# Mutating a minibinder against a phage tail assembly chaperone

The target is a phage tail assembly chaperone from Emergencia timonensis, or possibly one domain of it: MDDKKKTDLTGLNTSAYEPEAQKKDAEYDLLTALLETAEFKNSEDAITEIDIKRNGRYMFTLHLHPISDADTRRIRKKATTYMPNPNNRKLPPVEKEFNSAKFNSLLIYTASTDEDRKKVWGNRQLMDKLDVTEPWETVDHLLLFGEKMDICDRIMESSGMGEDEESASPEEYVKN

The starting design is a 64-residue minibinder: MEKLKKLFEEVESGKAEFGDALFQFQRAFYKLSKKGEMPLTVEEFENLSDKEQFEAFRKFLEEQ

Co-folded model of the target and the binder:
């Protein structure tokens, strides 16, 4: 549904000797920009593609979209074991143990498109052969450690959560 | 490196969570390892537990 039409705002004076139509100009429309911004995460322009290769041979391609802060918090909670607060059991539980391998696998799974989650991570024939019950468990069977780290880094960068949220840090320039 | 050293201090003081810091350290390790700047190979680092990875990276940072 298109809830805003620029033609409704073109004004009354579109005479027959035809002044330039205002809508042909690249005129800014805040509502349209806000809607595009809200949907960017799911747009094709936000997708990161990563080819997985073995000994130079192409195997498959991953398609990864940006994630939200809420996604990150949910994943961290799933990868963390908690215990009752030893100082006061009425206070929130405290962290007992964090599982980084699970966190990283869930991050990659969550950032994967629905198609990749079905065809790659949740491939039924593959999961049966690997004897895994959850699709995110497939990640460690298919990816090398370095690949996991690189993919996680690229997900964070595309999500605006990278180390240099600004273009570059002064320390990075000095180091290079 | 300065951001990472500060993150270490924040974890030790309780201002930052271990899991958040470890995620950053794992990414940093991989980037530095590609440049040949880490004393451990990727395979050696991968075989460490989460706590051991944290400690190995802490030791590396102290030597910088």
């Amino acid at each position: 549904m298109d809830d805003k039409k620029k033609t409704d705002l073109t004004g009354l004076n579109t005479s027959a000797y035809e002044p330039e139509a205002q809508k042909k100009d690249a005129e800014y429309d805040l509502l349209t920009a806000l809607l595009e911004t809200a949907e960017f995460k799911n747009s094709e322009d936000a997708i990161t593609e990563i080819d997985i290769k073995r000994n130079g041979r192409y195997m498959f391609t991953l398609h990864l979209h940006p994630i939200s802060d809420a996604d990150t918090r949910r994943i961290r909670k799933k990868a963390t074991t908690y215990m009752p607060n030893p100082n006061n059991r009425k206070l929130p539980p405290v962290e007992k143990e964090f599982n980084s391998a699970k966190f990283n696998s869930l991050l990659i799974y969550t950032a994967s498109t629905d198609e990749d989650r079905k065809k790659v991570w949740g491939n039924r024939q593959l999961m049966d052969k690997l004897d895994v019950t959850e699709p995110w468990e497939t990640v460690d069977h298919l990816l090398l450690f370095g690949e996991k780290m690189d993919i996680c880094d690229r997900i964070m960068e595309s999500s605006g959560m990278g180390e240099d949220e600004e273009s570059a840090s002064p320390e990075e320039y000095v180091k290079n | 490196m300065e951001k990472l050293k500060k993150l270490f201090e924040e974890v030790e003081s309780g201002k930052a969570e271990f899991g958040d810091a470890l995620f950053q350290f794992q990414r940093a390790f991989y980037k530095l390892s590609k440049k040949g700047e880490m004393p451990l190979t990727v395979e050696e680092f991968e075989n460490l537990s989460d706590k051991e990875q944290f400690e190995a990276f802490r030791k590396f940072l102290e030597e910088q």

The site is mostly helical. Target residues F103, L107, M149, C152 and M156 form a hydrophobic patch, with polar S100 and N104 on one side and acidic D150, D153 and E163 on another. The target's R76, F98 and F145 offer further footholds. The binder meets this surface mainly through its second helix, helped by a loop and its other helices.

Every structure and binding effect described here comes from computation, not experiment. Each candidate is made from the running best, initially the starting design, and compared with it.

## 1. Q24R

With Q24R, the design is expected to be a much stronger binder. The binder's Q24, in helix 2, has no lasting contact with the target, whereas arginine just reaches the target's E163. A long, positive side chain plausibly suits this acidic edge, though so light a touch hardly explains the size of the gain. This candidate becomes the running best.

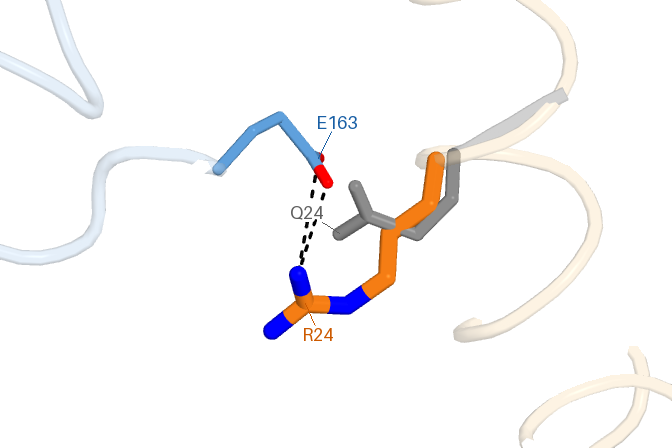
Q24R beside target E163, with the old side chain in gray, the new one in orange and target residues in blue. These views use one predicted model apiece and draw its polar contacts as dashes; the text goes by what most predictions agree on, which may be fewer bonds.

## 2. F23I

F23I is expected to give a weaker binder and is dropped. From helix 2, the binder's F23 nestles among target residues F103, N104, L107, C152 and M156. Isoleucine keeps F103 and picks up F98 but loses the rest. Hydrophobicity alone seems insufficient: a short, branched side chain cannot cover the same surface as a flat ring.

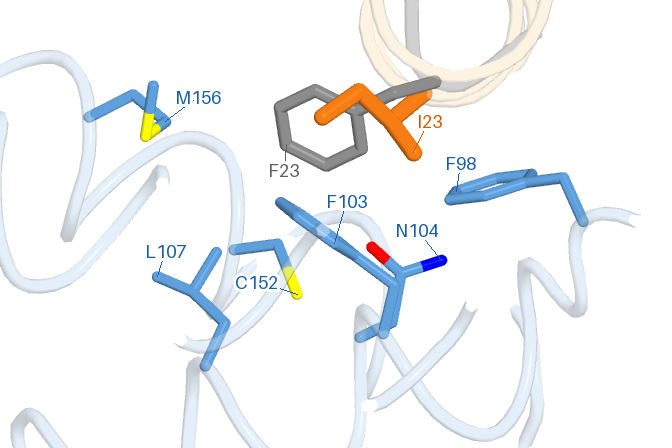
F23I with target F98, F103, N104, L107, C152 and M156.

## 3. D50T

The D50T candidate is expected to be a much weaker binder, so aspartate stays. The binder's D50, in helix 4, rests against target S100 and hydrogen-bonds to both its backbone and its side chain. With threonine, the complex cannot be modelled reliably. A single hydroxyl is probably a poor substitute for a carboxylate that accepts hydrogen bonds through both oxygens.

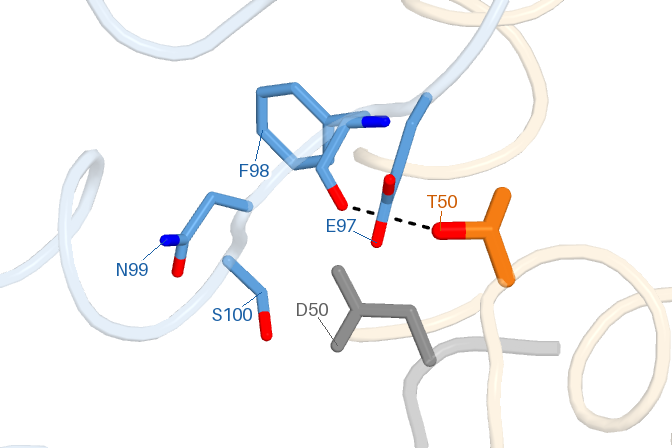
D50T with target E97, F98, N99 and S100.

## 4. Q26N

Q26N is expected to make a far weaker binder and is not kept. The binder's Q26, in helix 2, hydrogen-bonds to target S100 and N104, while the asparagine variant has no dependable placement on the target. Both residues carry an amide, but asparagine is one methylene shorter, which suggests that reach matters as much as chemistry here.

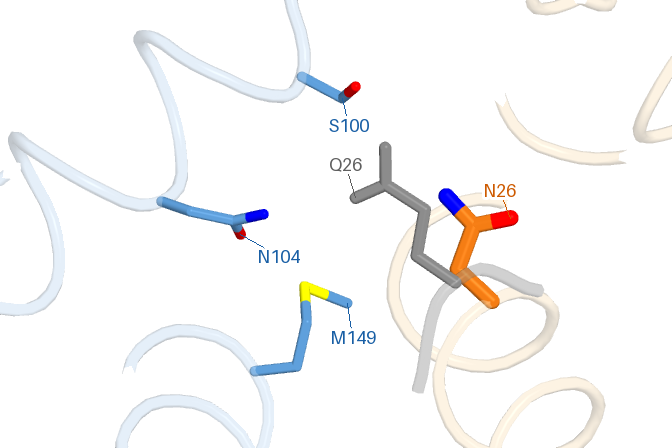
Q26N with target S100, N104 and M149.

## 5. E17R + D20G + E46Q

Together, E17R + D20G + E46Q are expected to yield a much weaker binder, and all are discarded. The binder's loop residue E17 forms a salt bridge with target R76, although it also lies near the like-charged E95. Binder D20, in helix 2, touches R76 too, and E46, in helix 3, leans on target F145.

How the variant docks is uncertain. Arginine may repel R76 and glycine may loosen the helix, but no single mutation can be blamed.

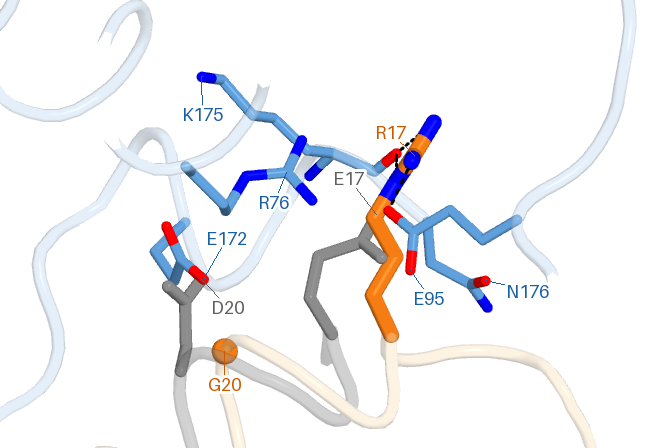
E17R and D20G with target R76, E95, E172, K175 and N176.

## 6. L22F

A much weaker binder is expected from L22F, which is set aside. The binder's L22, in helix 2, lies against target F98. Phenylalanine keeps that contact and adds target S100, while binder Y30 gains target F145. These additions do not explain the loss. The ring may crowd its surroundings, and more contacts evidently need not mean a better predicted fit.

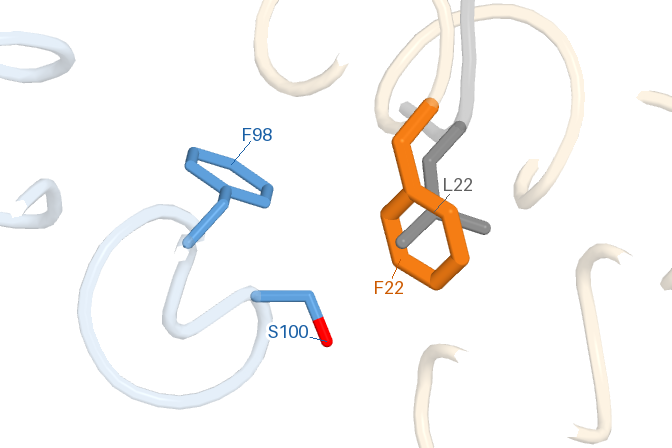
L22F with target F98 and S100.

## 7. F45V

F45V is expected to produce a far weaker binder, leaving the running best unchanged. In helix 3, the binder's F45 meets the ring of target F145. With valine, no trustworthy arrangement of the complex emerges. Valine may be too short to reach F145 or to fill the space the ring occupies.

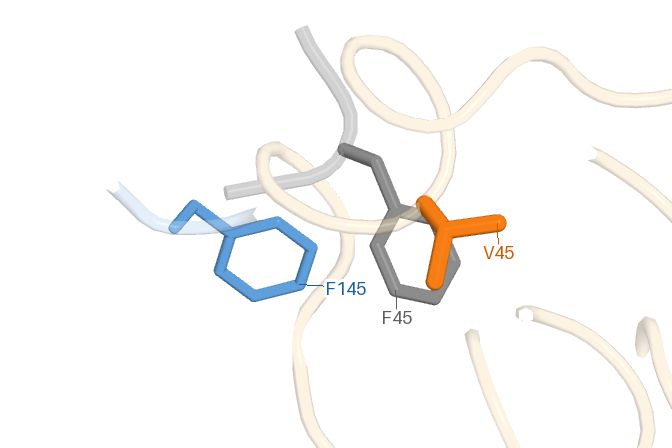
F45V with target F145.

## 8. F23H

Carrying F23H, the design is expected to be a much weaker binder, and phenylalanine is retained. The binder's F23 contacts target F103, N104, L107, C152 and M156, but the histidine variant cannot be placed with confidence. Histidine is aromatic, yet smaller and more polar, and burying its nitrogens in a largely hydrophobic patch is probably costly.

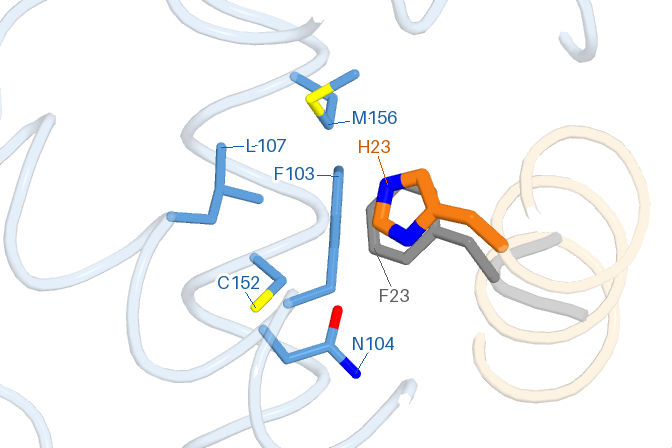
F23H with target F103, N104, L107, C152 and M156.

## 9. L4H + F23M + R24L

The combination L4H + F23M + R24L is expected to be a far weaker binder and goes no further. Binder L4, in helix 1, makes no consistent target contact, F23 fills the hydrophobic patch, and R24 grazes target E163. The variant's position on the target is unresolved. Losing the ring or the positive charge could each hurt, as could disturbing helix 1, and these effects cannot be separated.

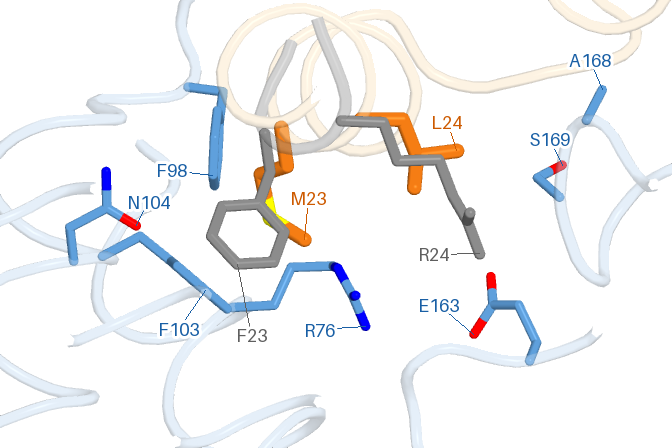
F23M and R24L with target R76, F98, F103, N104, E163, A168 and S169.

## 10. Y30T

Y30T is expected to give a stronger binder and becomes the running best. In helix 2, the binder's Y30 sits against target G146 and M149. Threonine keeps both contacts, and binder F23 now reaches M149 too. Since glycine has no side chain, the target's backbone is exposed here, and a compact residue may let the helices settle together more comfortably.

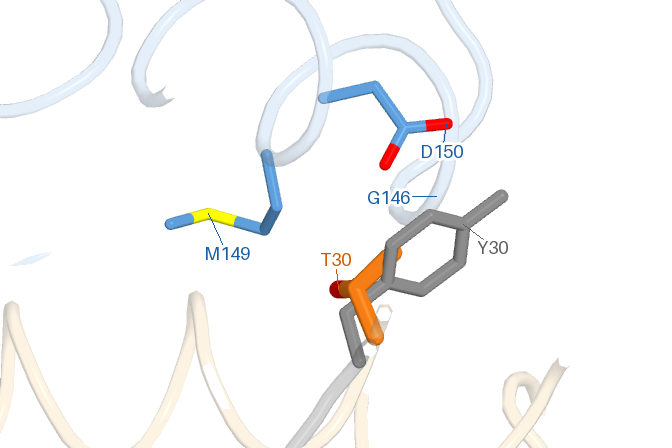
Y30T with target G146, M149 and D150.

## 11. R27I

With R27I, a stronger binder is expected, and the mutation is carried forward. The binder's R27, in helix 2, lies along target D153 and M156 and forms a salt bridge with D153. Isoleucine keeps only a nonpolar contact with D153.

Meanwhile, binder R24 settles against target E163 and hydrogen-bonds to the backbone of target M161, while binder E17 no longer rests against target R76. The better seating of R24 may outweigh the lost salt bridge, so a mutation's neighbours deserve inspection too.

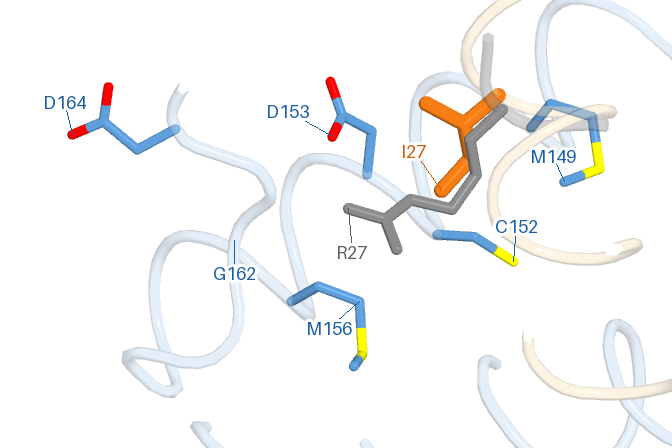
R27I with target M149, C152, D153, M156, G162 and D164.

## 12. K3F + F23A + Q26A

K3F + F23A + Q26A is expected to be a much weaker binder and is abandoned. Binder K3, in helix 1, hydrogen-bonds to the backbone of target E165. F23 covers the hydrophobic patch, and Q26 bonds to target S100 and N104 while touching M149. No reliable complex is obtained for the variant. Alanine can replace neither the ring nor the amide, which fits the earlier results at those positions, but each mutation's share is unknown.

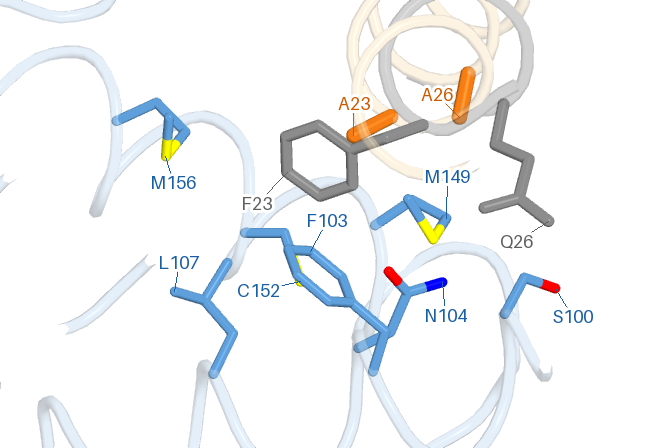
F23A and Q26A, overlaid on the earlier design's pose, with target S100, F103, N104, L107, M149, C152 and M156.

## 13. F25L

The F25L candidate is expected to be a weaker binder and is not adopted. Neither side chain at this helix 2 position holds a contact with the target. Even so, binder R24 loses its hydrogen bond to the backbone of target M161, while binder L22 gains contacts with target F98 and S100. F25 may support the binder's own fold and thereby position its neighbours.

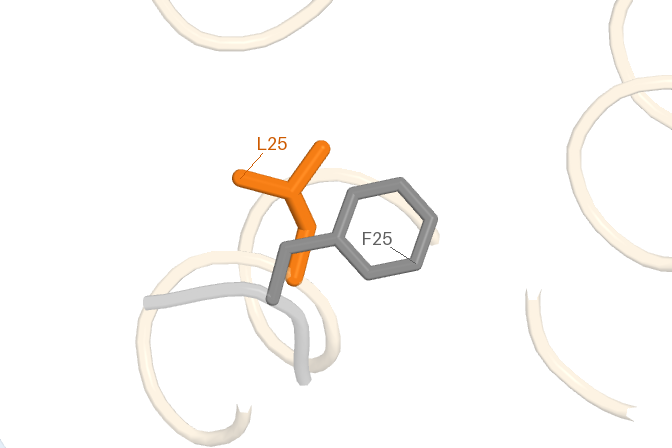
F25L, with no target residue near enough to draw.

## 14. E37K

E37K is expected to leave the design about as strong a binder as before, so the running best stands. Neither glutamate nor lysine in this binder loop engages the target, which probably explains why reversing the charge matters so little.

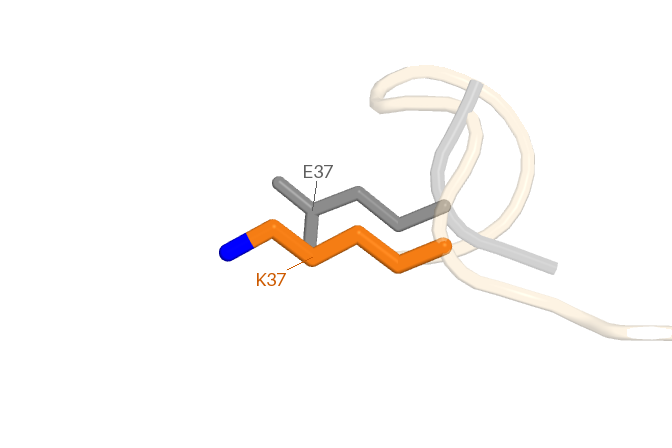
E37K, with no target residue within drawing range.

## 15. F45L

With F45L, the design is expected to be a comparable binder, and the mutation is not taken up. Leucine only brushes target F145, which the binder's F45 contacts more fully. Binder T30 shifts from target G146 to F145, and binder K34 moves against G146 and hydrogen-bonds to its backbone. These adjustments may compensate, and leucine, being longer than valine, seems to supply enough bulk.

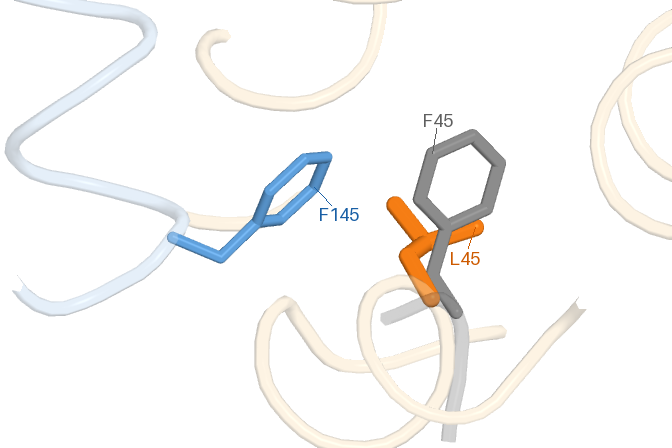
F45L with target F145.

## 16. I27F

I27F is expected to make a far weaker binder, so isoleucine remains. The binder's I27 fits against target D153, whereas the phenylalanine variant has no convincing docked structure. Flexible arginine is tolerated here and compact isoleucine does better, so the trouble may be the width and rigidity of a ring between the helices.

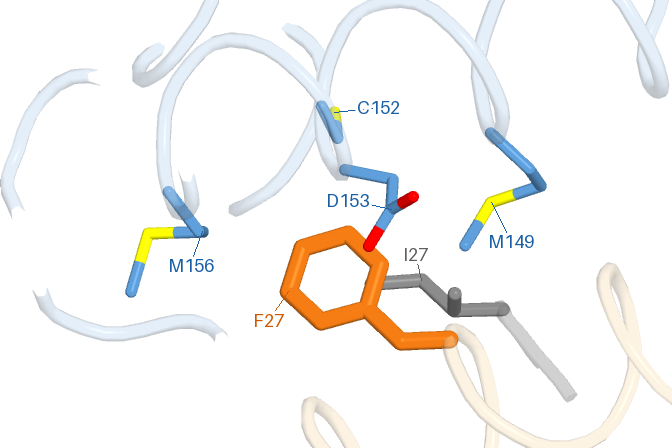
I27F with target M149, C152, D153 and M156.

## 17. R24Q + T30Y + F45Y

A weaker binder is expected from R24Q + T30Y + F45Y, and the set is dropped. Glutamine at binder position 24 gives up the salt bridge to target E163 and the hydrogen bond to the M161 backbone. Y30 keeps target G146 and M149 and adds D150, while Y45 still meets target F145.

Binder L22 gains target F98, but F23 loses target M149 and K34 loses its salt bridge to target D150. Undoing two earlier gains could account for the decline, so F45Y cannot be judged alone.

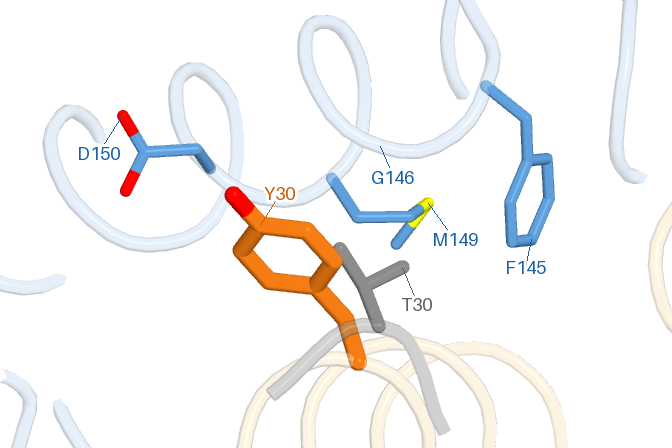
T30Y with target F145, G146, M149 and D150.

## 18. T30V + E46A + R58K

T30V + E46A + R58K is expected to give a stronger binder and becomes the running best. Valine at binder position 30 keeps target G146 and M149 and adds F145. A46 contacts F145 as E46 does, and position 58, in helix 4, stays clear of the target with either side chain. Binder E17 again rests against target R76.

Valine resembles threonine with a methyl replacing the hydroxyl, and alanine removes a charge beside an aromatic ring. Both plausibly suit this nonpolar surface, but the gain belongs to the whole set.

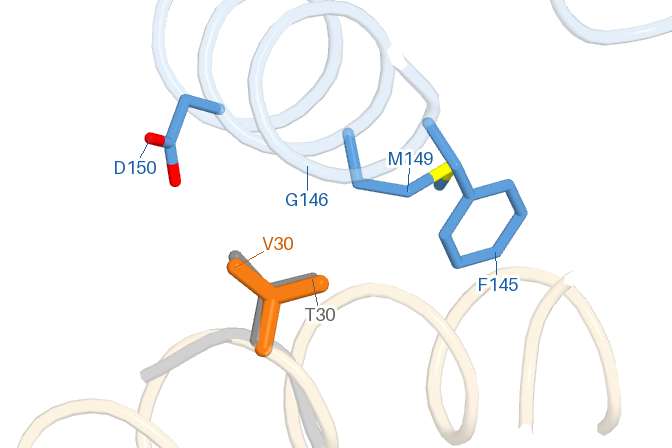
T30V with target F145, G146, M149 and D150.

## The final design

Candidate 18 is the best overall: MEKLKKLFEEVESGKAEFGDALFRFQIAFVKLSKKGEMPLTVEEFANLSDKEQFEAFKKFLEEQ

It differs from the start by Q24R + R27I + Y30V + E46A + R58K. Its interface is modelled with confidence, and it is expected to be a much stronger binder than the starting design.

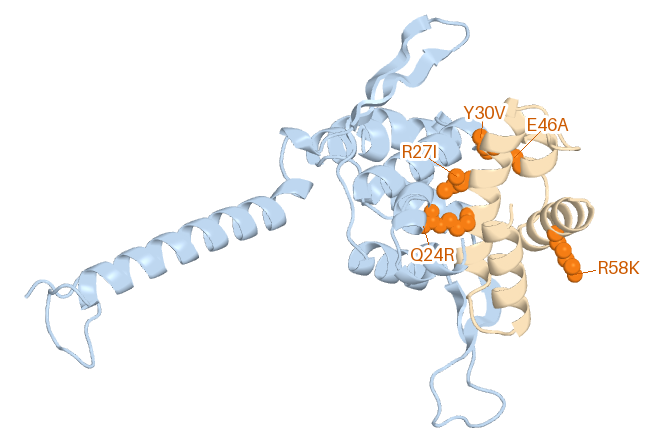
The final complex, with the target in pale blue, the binder in pale orange and side chains that differ from the start as orange spheres.

## What this target wants from a binder

The predictions favor a helix that sets a large nonpolar ring, binder F23, into the patch around target F103, L107, M149, C152 and M156. Beside it, binder Q26 needs its reach to bond with target S100 and N104, and D50 supplies a carboxylate for S100.

Compact, branched side chains are favored at binder positions 27 and 30: isoleucine against target D153, and threonine or valine against G146 and M149. Target F145 calls for phenylalanine or leucine at binder position 45, with alanine accepted at 46.

Around the rim, the modelled interface pairs opposite charges. Binder R24 reaches the target's M161 backbone near E163, binder K31 and K34 meet target D153 and D150, and binder E17 and D20 meet target R76. Of these binder residues, only R24 is supported by a single mutation.

The predictions argue against aromatic rings at binder positions 22, 27 and 30, a smaller or polar residue at 23, a shorter amide at 26, valine at 45 and threonine at 50. They also favor keeping F25, even though it makes no lasting contact with the target.